The target is a putative Se/S carrier protein-like domain-containing protein from the Terrabacteria group, possibly just one domain of it.

Target sequence: MLRKKKPAFIIAFDATTQAMATDKLCAKNGLPGRLIPVPREITAGCGFAWKSAPEDKTILIEALTKEGIEWASTHILEI

Starting nanobody, numbered sequentially rather than by an antibody scheme: DVQLQASGGGSVQAGGSLRLSCVASQNLLFLDIIGWYRQVPGSQRERVALISPDTTIYAGSVEGRFTISRDNAKNSIYLQMNNLKPEDSAVYYCRAFRDRWYWGQGTQVTVSS

All structures and effects here come from computational predictions of the interface, not from measurements.

## Step 1: Asp32→Glu/Arg98→His

The binder's Asp32, in CDR1, formed a salt bridge with target Lys57, while Arg98 in CDR3 only grazed target Thr74. Computed binding stayed about level, and the starting design was retained. Glu32 preserved the salt bridge, and His98 made no lasting contact. Binder Asp99 also paired with Lys57, while binder Arg47 lost its hydrogen bond to the backbone of target Thr65. Either acid seemed acceptable at position 32.

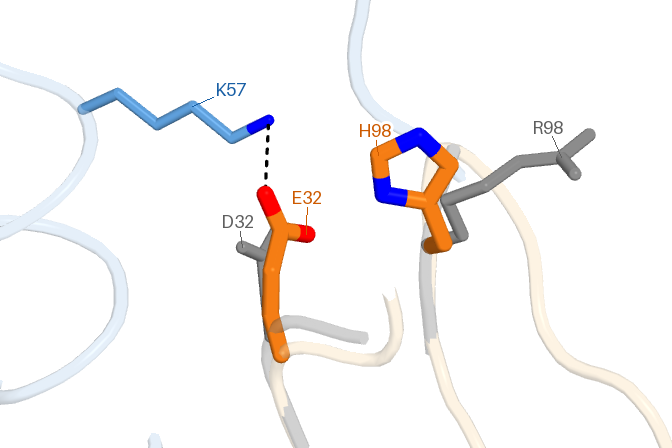
Asp32→Glu/Arg98→His with target Lys57, showing old side chains in gray, new ones in orange and target residues in blue. Dashes in these pictures mark polar contacts in a single prediction; the text goes by what most predictions agree on, which may be fewer bonds.

## Step 2: Asp32→Asn/Phe97→Gln

Asp32, the partner of target Lys57, was mutated along with CDR3's Phe97, which lay against target Trp71, Ser73 and Thr74. Computed binding fell sharply, and no reliable complex emerged. Losing the charge, the aromatic ring or both could have been responsible.

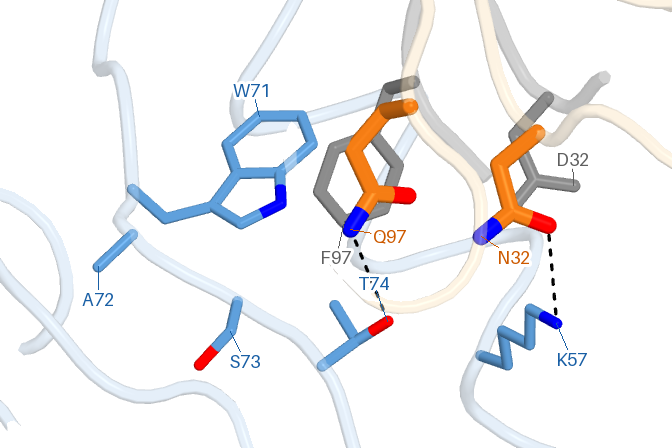
Asp32→Asn/Phe97→Gln with target Lys57, Trp71, Ser73 and Thr74.

## Step 3: Ser52→Thr/Ile57→Val

In CDR2, Ser52 hydrogen-bonded to Glu62 on the target helix, and Ile57 rested on that helix's Thr65 and Lys66. The pair was expected to help, and it became the best design so far. Thr52 kept the hydrogen bond and added packing against Glu62 and Thr65. Val57 only brushed Thr65, and binder Thr55 lost its bond to Glu62. Threonine's extra methyl may have improved the fit, though neither mutation was tested alone.

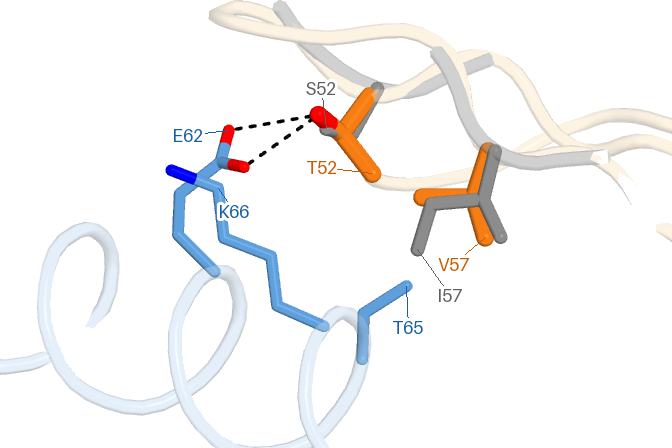
Ser52→Thr/Ile57→Val with target Glu62, Thr65 and Lys66.

## Step 4: Asp54→Tyr/Asp99→Gly

CDR2's Asp54 touched target Glu62 and bonded to it through the backbone, bringing like charges together. CDR3's Asp99 shared a backbone-to-backbone hydrogen bond with target Thr74. Computed binding went up, and both mutations were carried forward.

Both backbone bonds survived, and Tyr54 lay against target Thr58 and Glu62. Binder Thr55 regained its bond to Glu62, and framework Tyr37 added packing against target Glu70. Replacing a repelling charge with a neutral ring was a plausible cause, although Gly99 may have contributed.

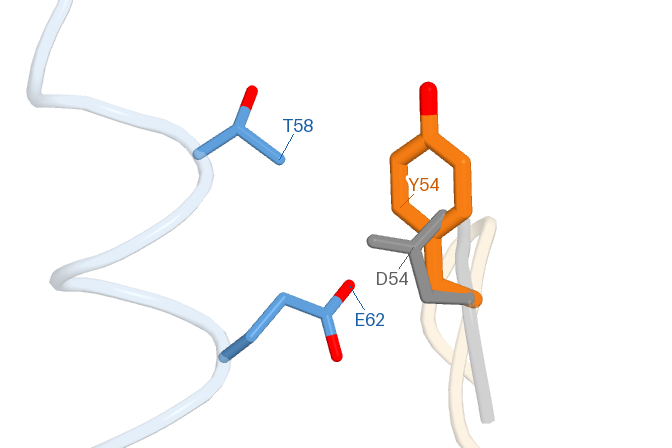
Asp54→Tyr with target Thr58 and Glu62.

## Step 5: Val57→Ile/Arg95→Tyr

Binder Val57 lightly touched target Thr65 and Lys66, and CDR3's Arg95 formed a salt bridge with target Glu70. These mutations were expected to hurt badly and were dropped. Ile57 packed more fully against the helix, but Tyr95 found no steady partner. Glu70 also lost its hydrogen bond and packing with binder Tyr37, and its salt bridge with binder Arg47. The collapse of this polar cluster probably outweighed any added packing.

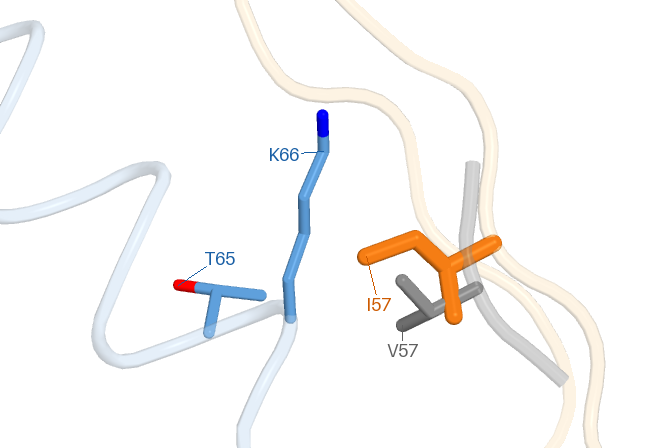
Val57→Ile with target Thr65 and Lys66.

## Step 6: Asp32→Tyr/Val57→Ile

Binder Asp32 paired with target Lys57, while Val57 skimmed target Thr65 and Lys66. Computed binding dropped far below that of the step 4 design. Tyr32 reached target Ile61 and hydrogen-bonded to Glu62, and Ile57 again settled on the helix. However, the Lys57 salt bridge vanished, as did binder Arg47's bridge to target Glu70 and some helix packing by binder Ile33 and Thr52. The new contacts apparently could not replace these.

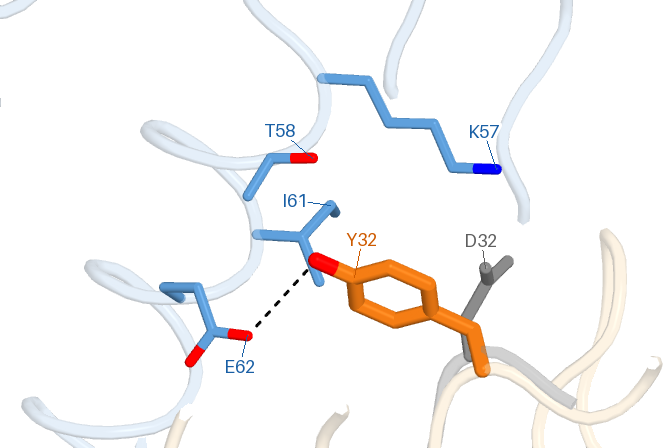
Asp32→Tyr with target Lys57, Thr58, Ile61 and Glu62.

## Step 7: Asp32→Gln/Thr55→Ser

Here Asp32, bridged to target Lys57, changed together with Thr55, which bonded to target Glu62 and leaned on Lys66. Computed binding went down, so neither mutation was kept. Ser55 held the hydrogen bond without the packing, and Gln32 only grazed target Lys57 and Thr74. Since the similarly sized glutamate had been tolerated, the missing charge was a likely factor, perhaps alongside the missing methyl at 55.

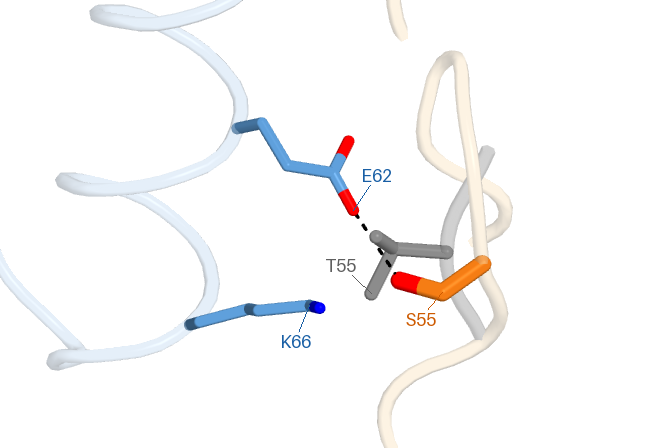
Thr55→Ser with target Glu62 and Lys66.

## Step 8: Ile33→Phe/Thr52→Asp

CDR1's Ile33 sat against target Ile61 and Trp71, while Thr52 bonded to target Glu62 and packed against it and Thr65. The combination was expected to hurt severely and was discarded. The binder could not be placed with confidence. Phenylalanine may have crowded the hydrophobic patch, and aspartate may have repelled Glu62.

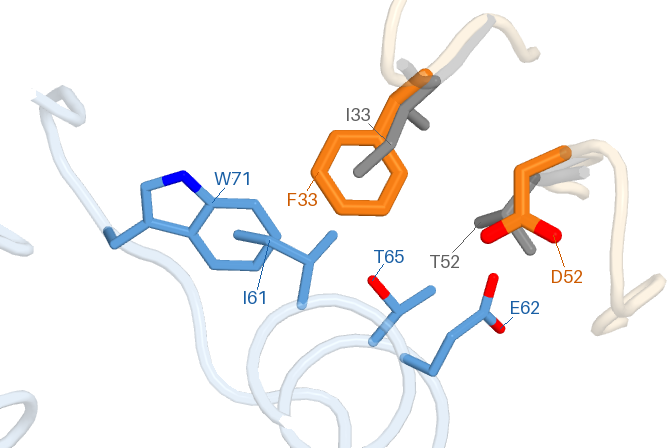
Ile33→Phe/Thr52→Asp overlaid on the earlier design's pose, with target Ile61, Glu62, Thr65 and Trp71.

## Step 9: Arg95→Glu/Phe97→Asp

Binder Arg95 paired with target Glu70, and Phe97 covered target Trp71, Ser73 and Thr74. Computed binding plunged, leaving the step 4 design in place. No trustworthy pose was available, but a charge reversal facing Glu70 and the loss of aromatic packing were both plausible causes.

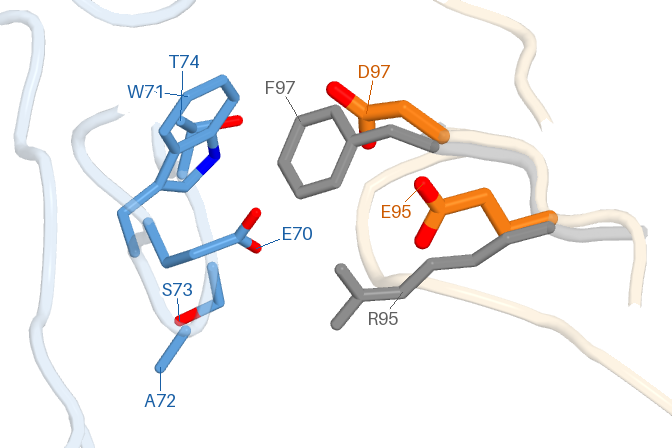
Arg95→Glu/Phe97→Asp overlaid on the earlier design's pose, with target Glu70 through Thr74.

## Step 10: Ile33→Arg/Tyr54→Phe

Binder Ile33 contacted target Ile61 and Trp71, and Tyr54 lay over target Thr58 and Glu62. A large loss of computed binding ruled this pair out. The binder's position was uncertain. Pushing a charged arginine into a hydrophobic patch seemed more disruptive than removing tyrosine's hydroxyl, but the effects were not separated.

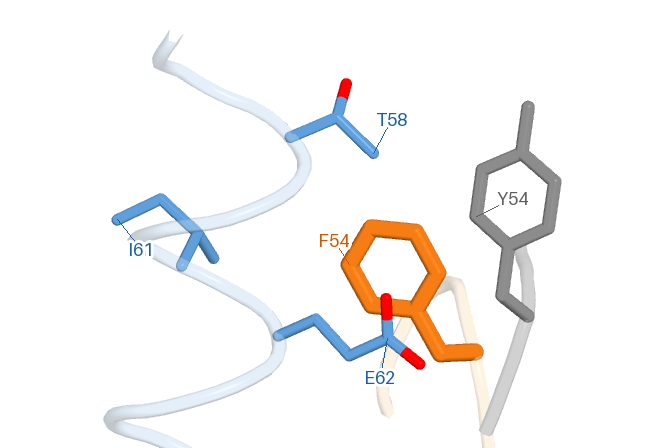
Tyr54→Phe with target Thr58, Ile61 and Glu62.

## Step 11: Val57→Pro/Arg95→Thr

Binder Val57 made glancing contact with target Thr65 and Lys66, and Arg95 bridged to target Glu70. The mutations were expected to do considerable harm and were set aside. No dependable complex was predicted. Threonine could not supply the salt bridge, and proline may have distorted the backbone at the end of CDR2.

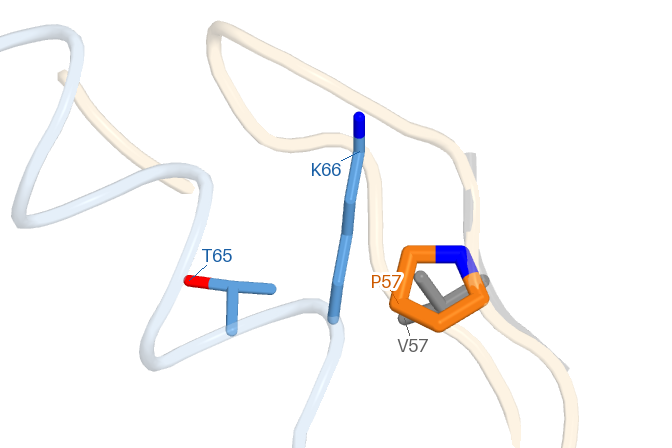
Val57→Pro overlaid on the earlier design's pose, with target Thr65 and Lys66.

## Step 12: Thr55→Ser/Arg95→Glu

Binder Thr55 engaged target Glu62 and Lys66, while Arg95 countered the charge of target Glu70. Computed binding went down steeply relative to the best design so far, and the pose was unresolved. Ser55 had appeared in the milder loss of step 7, so suspicion fell mainly on the acid placed opposite Glu70.

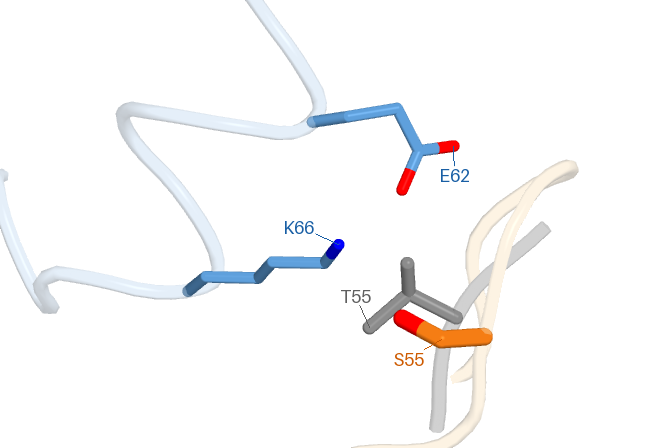
Thr55→Ser overlaid on the earlier design's pose, with target Glu62 and Lys66.

## Step 13: Gly99→Glu/Trp101→Asp

In CDR3, Gly99 bonded to the backbone of target Thr74. Trp101 hydrogen-bonded to the backbone of target Trp71 and packed against Trp71 and Ala72. This pair was expected to hurt greatly and was not adopted. It gave no convincing pose. Aspartate lacks tryptophan's broad surface and hydrogen-bond donor, which may explain the loss, though Glu99 could have added to it.

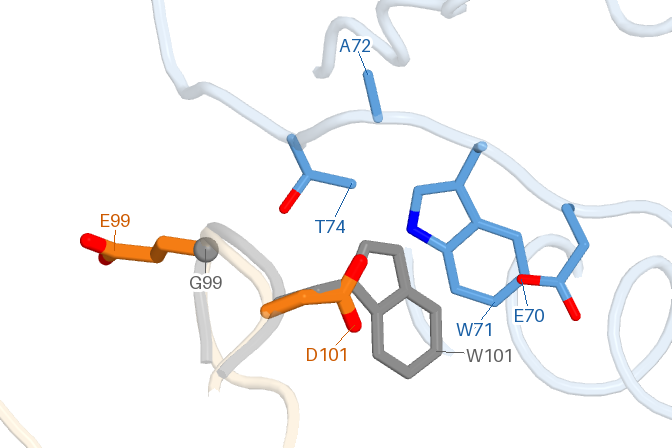
Gly99→Glu/Trp101→Asp overlaid on the earlier design's pose, with target Glu70, Trp71, Ala72 and Thr74.

## Step 14: Phe97→Gln/Gly99→Asn

Binder Phe97 spanned target Trp71, Ser73 and Thr74, next to Gly99's backbone bond with Thr74. Computed binding fell a long way, and the step 4 design stood. Asn99 preserved the backbone pairing, but Gln97 touched only Trp71, and binder Arg47 lost its salt bridge to target Glu70. Together with step 2, this suggested that the flat ring suited the target strand better than a flexible amide.

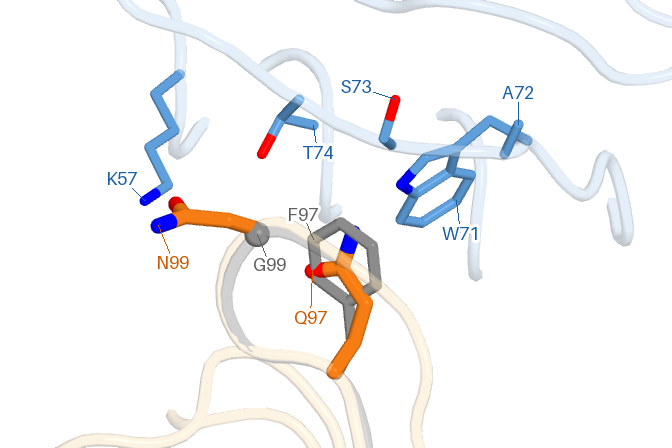
Phe97→Gln/Gly99→Asn with target Lys57 and Trp71 through Thr74.

## Step 15: Leu29→Ser/Pro53→Thr

CDR1's Leu29 had no persistent target contact, and CDR2's Pro53 just brushed target Glu62. Computed binding rose, making this the best design so far. Ser29 also lacked a steady contact, while Thr53 made a backbone hydrogen bond to Glu62. Binder Asp32 gained packing against target Ile61, and Thr52 lost its packing against Glu62. Replacing proline frees a backbone NH, which probably enabled the new bond, although an indirect effect of Ser29 remained possible.

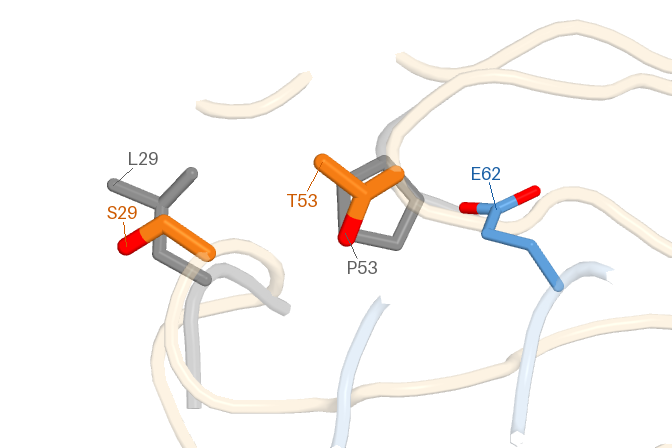
Leu29→Ser/Pro53→Thr with target Glu62.

## Step 16: Asp32→Asn/Gly99→Asp

Binder Asp32 now touched target Ile61 as well as pairing with Lys57, and Gly99 still bonded to target Thr74. Compared with the step 15 design, the mutations were expected to hurt substantially and were rejected. Asp99 kept the backbone bond, but Asn32 scarcely reached Lys57. Binder Ile33 and Val57 also lost packing against target Ile61 and Lys66, respectively. The lost salt bridge was the likeliest cause, though restoring Asp99 may have mattered too.

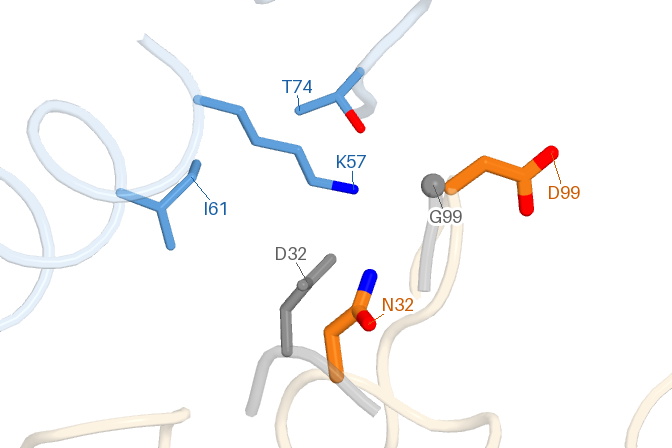
Asp32→Asn/Gly99→Asp with target Lys57, Ile61 and Thr74.

## The resulting design

The best design overall came from step 15: DVQLQASGGGSVQAGGSLRLSCVASQNLSFLDIIGWYRQVPGSQRERVALITTYTTVYAGSVEGRFTISRDNAKNSIYLQMNNLKPEDSAVYYCRAFRGRWYWGQGTQVTVSS

It carried Leu29→Ser/Ser52→Thr/Pro53→Thr/Asp54→Tyr/Ile57→Val/Asp99→Gly. Its computed binding was far better than the starting nanobody's, and its interface was predicted with confidence.

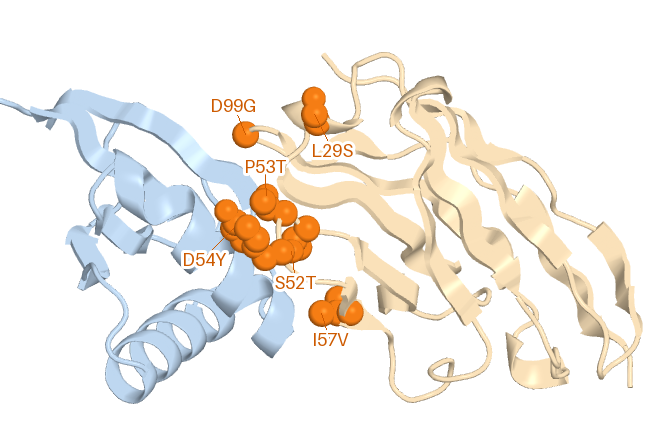
The whole final complex, with the target in pale blue, the binder in pale orange and side chains that differ from the start as orange spheres.

## What this target wants from a binder

The predictions favor an acid at binder position 32 facing target Lys57, and arginine at 95 facing target Glu70, supported by framework Tyr37 and Arg47. They also favor a compact hydrophobic Ile33 against target Ile61 and Trp71, with aromatic Phe97 and Trp101 along target residues 71 to 74. Position 99 bonded through its backbone, so glycine sufficed.

In CDR2, the preferred arrangement surrounds target Glu62 with neutral hydrogen-bond donors: threonines at 52 and 55, and available backbone NH groups at 53 and 54. Tyrosine at 54 added helix packing, and valine was enough at 57.

Because the mutations came in pairs, these individual preferences are inferences. With that caveat, the predictions argue against acids near target Glu62 or Glu70, removing the charge at binder position 32 or 95, bulky or charged residues at 33, and polar replacements for the rings at 97 and 101.